A minibinder against excinuclease ABC subunit A, one mutation at a time

The target is excinuclease ABC subunit A from an unclassified Campylobacter; the chain shown may be one domain of it.

Target sequence: MKKFLSIVAALAVCANFAFAKNEVKKFSISKALSDPAVKSVLDPSVKLSFGKKGGGKKITGLISSNKKANKVGKSEEEACFRAFASAMISFQERAKREGGNKAVNLSSYYYKHEFVSDKEFECGIGNIMVGVTFRGYIAK
Starting binder: DDDDPYTEAGRRFNRLMARGDRAYVQAKLLVRALPGTDLARRMAAVIEELAQAGDDKAELSRLFVRLIAVVDEAIPEFLRRLAQ

This is the structural model for those sequences.
Amino acid sequence: MKKFLSIVAALAVCANFAFAKNEVKKFSISKALSDPAVKSVLDPSVKLSFGKKGGGKKITGLISSNKKANKVGKSEEEACFRAFASAMISFQERAKREGGNKAVNLSSYYYKHEFVSDKEFECGIGNIMVGVTFRGYIAK
Amino acid sequence: DDDDPYTEAGRRFNRLMARGDRAYVQAKLLVRALPGTDLARRMAAVIEELAQAGDDKAELSRLFVRLIAVVDEAIPEFLRRLAQ
């Protein structure tokens, strides 16, 4: 047992590819928007619409935001909600700079994989960090 | 966006993150494999700082660099003990 654990530990310590964690999971948009920590950092004056939803006149081309969050000491959901919030803040700040009042057609685009949904978003799960990528338009 | 994997700044951070990610897994193993050592205490301290850290990339990058450095020191010591 002791020699087996030592050999396994030595292999694990030296093996680069065996440590890779690269999972893409889906999380609820409505739950993220309802989360107190997420709500506290978003600006309610700039509307966020997901999937094929969102009206108004688009005043930009397609915009991307790619955000990461620290997962250590947090659940995957908590970390992914933080990354989601960061991406939404980025769109809200861009909306204000462009003179718009909403971000529309927000969809996941993690590592160029398009996922269009008004219910869920994709989040990539690593050992230390998580990440999201969103695309959308600013509108007025 | 400085997190964008398609910019040079984003690619640099992603490379550091990939190295830090491996070092994190290695550190969790090495802490158990080197009980009572200063190296184990130092790795555990960086892990605790990571757990308390927010999402600031500059802070996280400094913690990743520190963790990688301690792990790089600990691997030869662990291998030396296995050879005994």

Every structure and outcome below is computed, not measured, so real binding may behave differently.

1. Problem: Y6 sits in the binder's N-terminal loop. What happens when Y6→D swaps its large aromatic ring for a short, negatively charged side chain?
Solution: Predicted binding is essentially unchanged, so the starting design remains the running best. Y6 has only a loose contact with the target's K112, and D6 has no lasting contact at all. With so little there to lose, a flat result is perhaps unsurprising.

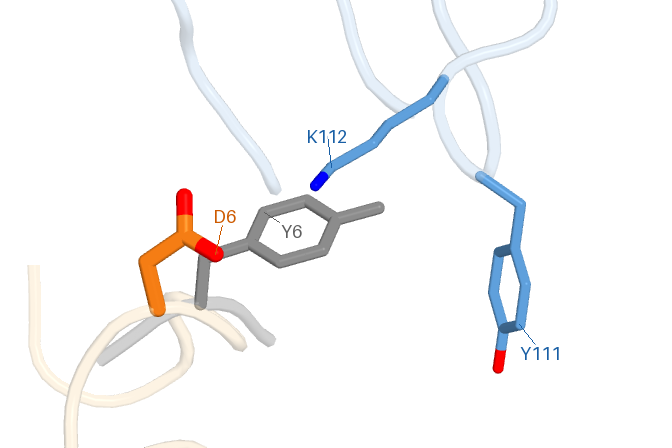
Close-up of Y6→D with the target's Y111 and K112; the old side chain is gray, the new one orange and the target's residues blue. Only one of the repeated predictions is pictured each time, with dashes for its possible hydrogen bonds; only those that persist from model to model count as bonds in the text.

2. Problem: I75 lies on helix 3. How does the design respond to I75→Q, which trades a greasy side chain for a polar one of similar length?
Solution: This variant ranks higher and becomes the running best, so Q75 is carried forward. I75 rests on the target's V13, while Q75 only grazes V13 and C14. That local change does not explain the gain. Elsewhere the binder's D3 picks up a hydrogen bond to S65 and P5 reaches T133, although M17 and Y24 give up some contacts. Possibly a polar group is simply more at ease here.

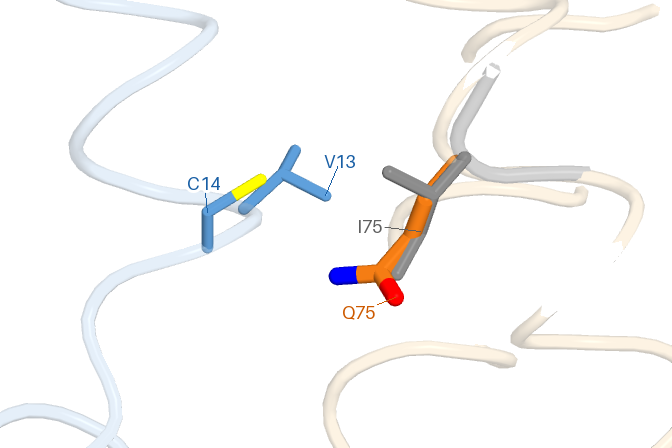
Close-up of I75→Q with the target's V13 and C14, the old binder laid onto the new pose.

3. Problem: D3 is in the N-terminal loop. What does D3→Q do, keeping the side chain polar but removing its negative charge?
Solution: The variant ranks lower, and the running best stands. D3 forms a salt bridge with the target's K67 and hydrogen bonds with S65 and N66. Q3 has none of these and leans on K68 instead, as the binder settles into a somewhat different position. Losing the charge that pairs with lysine probably contributes.

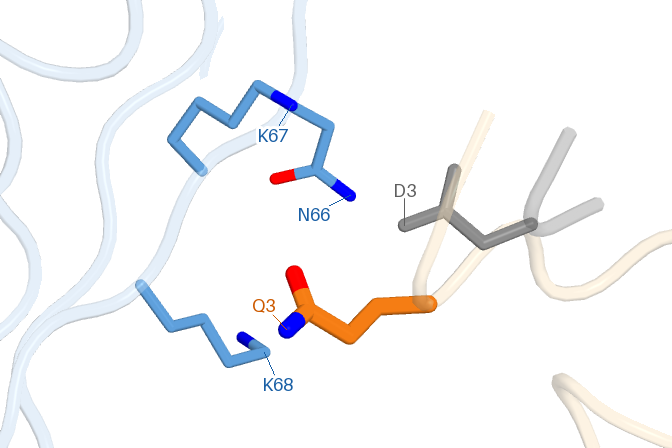
Close-up of D3→Q with the target's N66, K67 and K68, the old binder laid onto the new pose.

4. Problem: D21 is on helix 1. Can D21→E, which keeps the negative charge and lengthens the side chain, do the same job?
Solution: The mutation is expected to hurt, and D21 stays. Both side chains hydrogen-bond to the target's backbone at N127, I128 and M129. E21, however, loses the hydrogen bond to the side chain of N127 and the contact with G126. The extra length seems to suit this spot less well, though D3 also loses its contacts with S65.

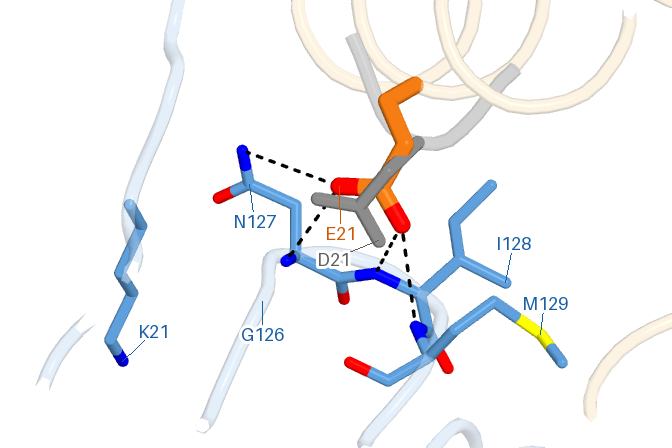
Close-up of D21→E with the target's K21, G126, N127, I128 and M129.

5. Problem: Back to the N-terminal loop and position 6. What does Y6→R bring, with a long, positively charged side chain?
Solution: It ranks lower than the running best, which keeps its tyrosine. In the running best, Y6 lies against the target's Y109 and K112 and hydrogen-bonds to the backbone of K112. R6 holds on to nothing. A positive charge is likely to be unwelcome beside a lysine, and here, unlike in the starting design, the tyrosine has real contacts to give up.

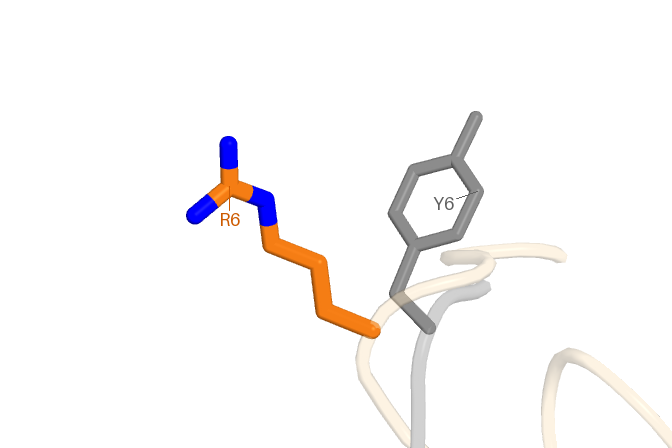
Close-up of Y6→R, with no target residue close enough to be drawn.

6. Problem: V25 is on helix 1. Does V25→L, a slightly larger greasy side chain, change the picture?
Solution: Predicted binding is reduced, so V25 is kept. V25 touches both F19 and N127 of the target; L25 keeps N127 but loses F19. The binder also shifts, and D3 loses its salt bridge with K67. The added bulk may be awkward here, but the wider movement blurs the cause.

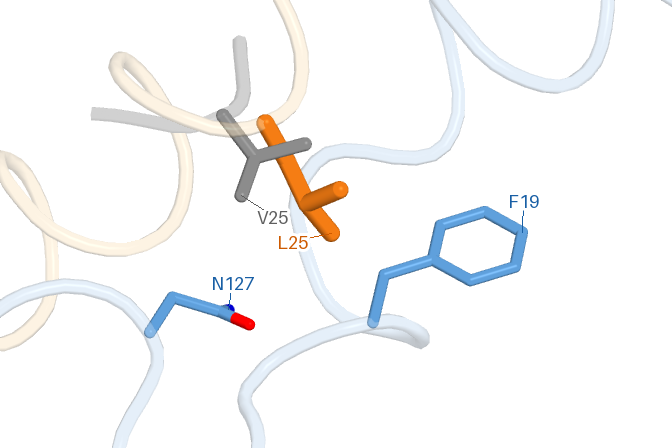
Close-up of V25→L with the target's F19 and N127.

7. Problem: L30 is further along helix 1. What follows from L30→M, which replaces a branched greasy side chain with a more flexible one?
Solution: The modelled interaction gets weaker, and L30 remains. L30 sits firmly against the target's V13, whereas M30 makes only slight contact with it. Nearby, D21 and R22 also lose some of their contacts. The looser side chain perhaps fills the space beside V13 less well.

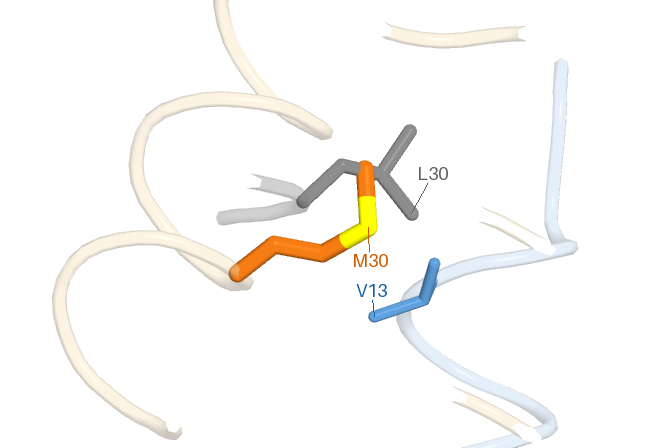
Close-up of L30→M with the target's V13.

8. Problem: P5 is in the N-terminal loop. How does the design fare with P5→S, a smaller, polar and less rigid residue?
Solution: This variant ranks lower, leaving the running best as it was. P5 nestles against the target's N66 and T133; S5 hardly meets N66 and misses T133. The smaller side chain offers less surface, which is a plausible reason. The neighboring D3 loses its links to S65 and K67 as well.

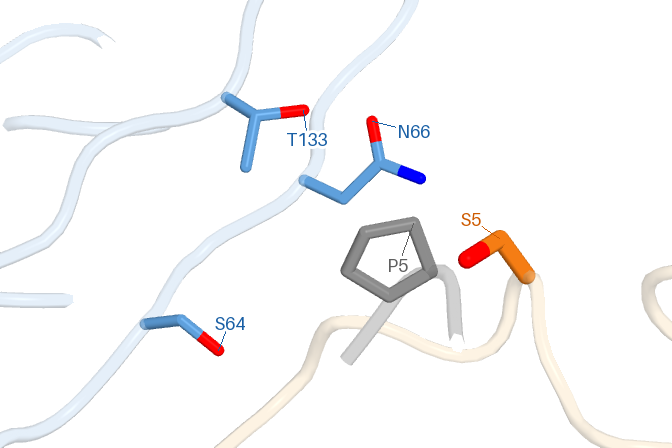
Close-up of P5→S with the target's S64, N66 and T133.

9. Problem: Position 25 on helix 1 again. If leucine is a small step up in size from valine, what does the far larger aromatic of V25→W do?
Solution: It is expected to hurt, and V25 stays in place. W25 keeps the contact with the target's F19 but loses N127, the reverse of what leucine does. Only valine holds both in these models, so the site seems to favor a modest side chain. The binder shifts here too.

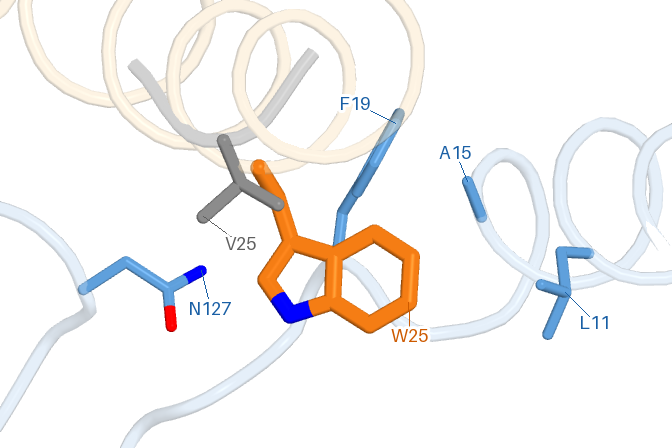
Close-up of V25→W with the target's L11, A15, F19 and N127.

10. Problem: A53 is in the loop after helix 2. Can A53→G, the loss of a single methyl group, matter?
Solution: Yes: the variant ranks lower, and A53 is retained. The backbone of A53 hydrogen-bonds to the target's N70. With G53 that bond is gone, leaving slight contact with N70 and K74. Glycine makes a chain more flexible, which may make the bond harder to hold. The whole binder also moves, so other losses may count.

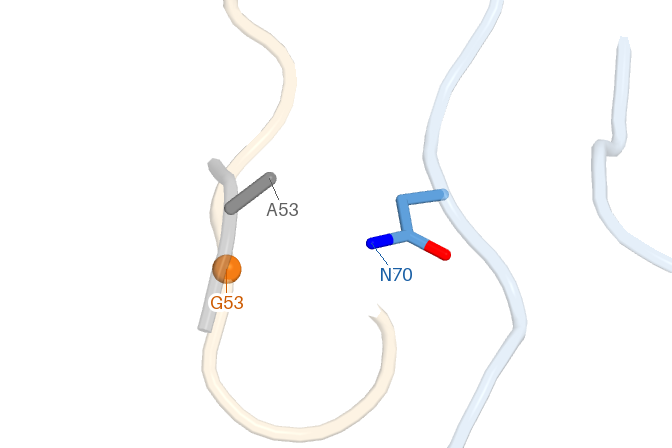
Close-up of A53→G with the target's N70.

11. Problem: L29 is on helix 1. What is the effect of L29→Q, which puts a polar group in place of a greasy one?
Solution: Predicted binding falls, and the running best keeps L29. The leucine lies on the target's F19, an aromatic residue, while Q29 has only a light touch on V13. A polar side chain is probably a poor partner for that greasy surface. Y6 and D21 each lose a hydrogen bond to the target's backbone as well.

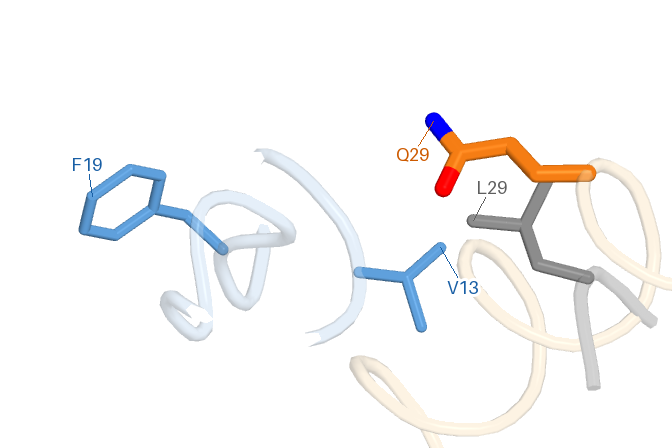
Close-up of L29→Q with the target's V13 and F19.

12. Problem: N14 is near the start of helix 1. Can N14→S, shorter but still polar, stand in for it?
Solution: The variant ranks lower, so N14 is not replaced. N14 hydrogen-bonds to the target's N66, and S14 makes no lasting contact. The serine is probably too short to reach. D1 gains a salt bridge with K67, but D3 loses its own, along with its contacts to S65.

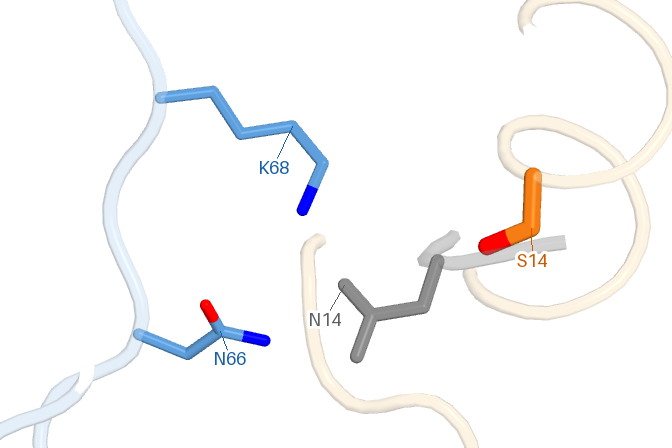
Close-up of N14→S with the target's N66 and K68.

13. Problem: Q26 is on helix 1. What does Q26→D do, shortening the side chain and adding a negative charge?
Solution: The modelled interaction weakens, and Q26 is kept. Its side chain hydrogen-bonds to the backbone of the target's V13 and lies against F19. D26 does neither. The shorter, charged group seems ill suited to this job, though the binder also shifts.

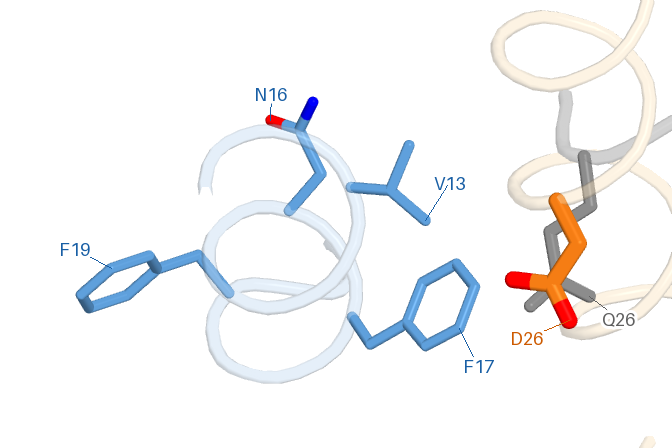
Close-up of Q26→D with the target's V13, N16, F17 and F19.

14. Problem: Position 3 in the N-terminal loop once more. Glutamine removes the charge but stays polar; what about D3→I, which is fully greasy?
Solution: It too ranks lower, and D3 stays. All of the aspartate's contacts with the target's S65, N66 and K67 disappear, and I3 finds no lasting replacement. Like glutamine, isoleucine cannot pair with a lysine's charge, which fits both results.

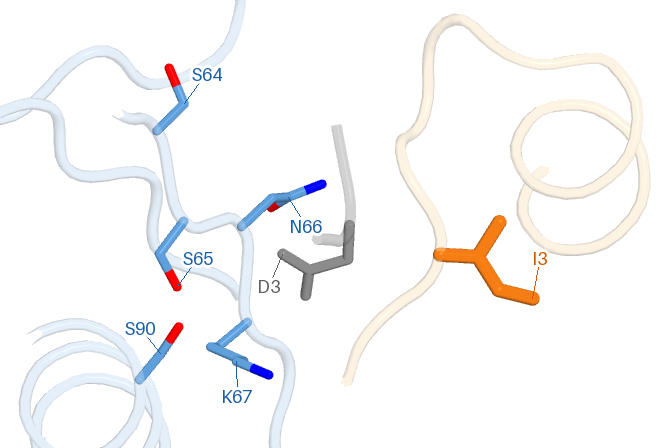
Close-up of D3→I with the target's S64, S65, N66, K67 and S90.

15. Problem: M17 is on helix 1. How does M17→I compare, with a stiffer, branched side chain in place of a flexible one?
Solution: Predicted binding is improved, and I17 joins Q75 in the new running best. M17 touches the target's K68; I17 touches both K68 and M129. The binder also resettles: D1 forms a salt bridge with K67, and Y6 and N14 gain hydrogen bonds to K112 and K68, while D3 and P5 lose contacts. The compact greasy shape may suit M129, but the shift could matter just as much.

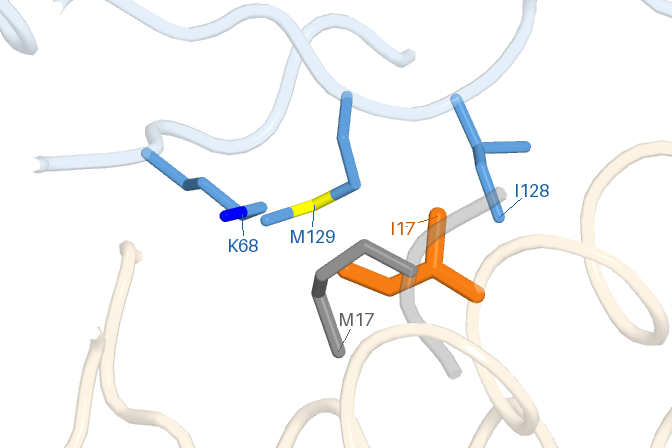
Close-up of M17→I with the target's K68, I128 and M129.

16. Problem: F78 is on helix 3. What happens with F78→E, a charged side chain in place of an aromatic ring?
Solution: The variant ranks level with the running best, which is left unchanged. F78 rests on the target's A10, and E78 has no lasting contact. Q26 and L79 lose contacts too, while D2 gains a salt bridge with K67. That gain may offset the losses, but the contacts do not settle it.

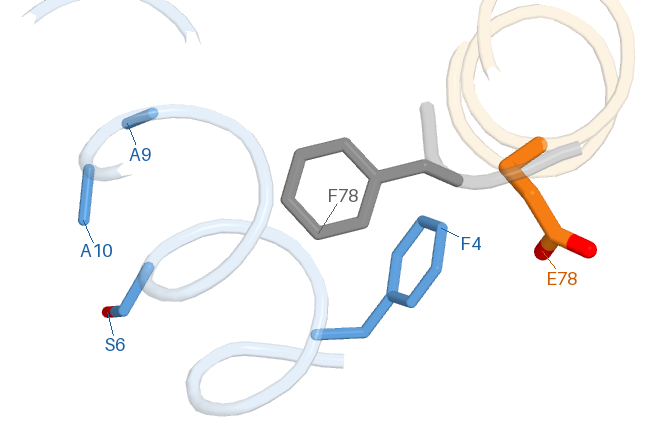
Close-up of F78→E with the target's F4, S6, A9 and A10.

17. Problem: L60 is on helix 3. Is there room for L60→Y, a bulkier aromatic with a polar hydroxyl?
Solution: It ranks far lower, and L60 stays. L60 sits against the target's N70 and M129. Y60 keeps M129 and meets K68, but loses N70. The binder shifts, and Y6, N14 and Y24 lose contacts with K112, K68 and V72. The larger ring probably forces that rearrangement.

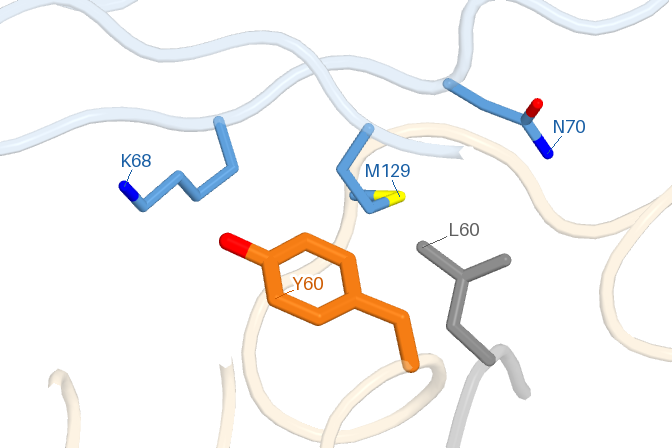
Close-up of L60→Y with the target's K68, N70 and M129.

18. Problem: F64 is also on helix 3. What does F64→Y change, given that it keeps the ring and adds only a hydroxyl?
Solution: This variant ranks higher and becomes the running best, carrying Y64 alongside Q75 and I17. Both side chains lie against the target's I128 and M129, so the listed contacts do not explain the gain. Around the N-terminal loop, contacts are exchanged: D3 meets N66 and K68 and P5 meets Y111, while Y6 loses its hydrogen bond to K112.

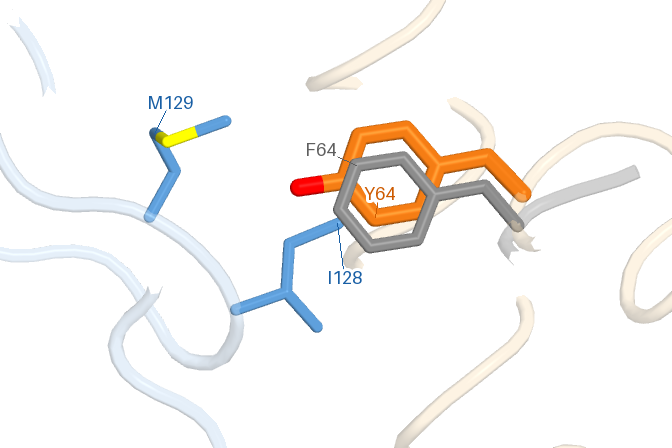
Close-up of F64→Y with the target's I128 and M129.

The overall best is this last variant, which combines I75→Q, M17→I and F64→Y. It is predicted to rank far higher than the starting design.

Final binder: DDDDPYTEAGRRFNRLIARGDRAYVQAKLLVRALPGTDLARRMAAVIEELAQAGDDKAELSRLYVRLIAVVDEAQPEFLRRLAQ

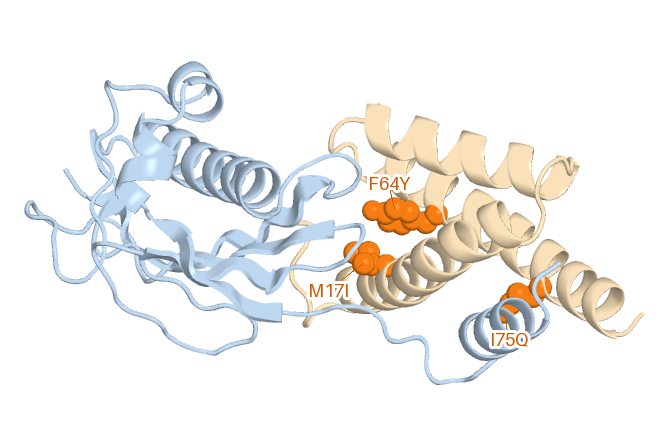
The whole final complex, with the target pale blue, the binder pale orange and the side chains that differ from the start shown as orange spheres.

What does this target want from a binder? The predictions favor a helix 1 that mixes greasy and polar side chains, each in its place. Leucines at 29 and 30 suit the greasy patch around the target's V13 and F19; glutamine at 29 and methionine at 30 both rank lower. Position 25 favors valine over leucine or tryptophan, and position 17 favors isoleucine over methionine. Among the polar positions, D21 serves the target's 127 to 128 stretch, Q26 the backbone of V13, and N14 the strand near K68. Shortening N14 or Q26, or lengthening D21, is expected to hurt.

In the N-terminal loop, a negative charge at position 3 suits the lysine-rich strand better than glutamine or isoleucine, although its exact partners change from model to model. Proline is favored over serine at 5. At 6, avoid arginine; aspartate was neutral, but only in the starting design.

On the far side, A53 is worth keeping for its backbone bond to N70, and L60 should not become tyrosine. Tyrosine at 64 and glutamine at 75 are favored, for reasons the contacts leave open, while position 78 tolerates glutamate. D55, which pairs with the target's R82 and bonds to the backbone of N70, looks useful but was never varied. Many variants also moved the binder as a whole, so these lessons are best read as leanings, not rules.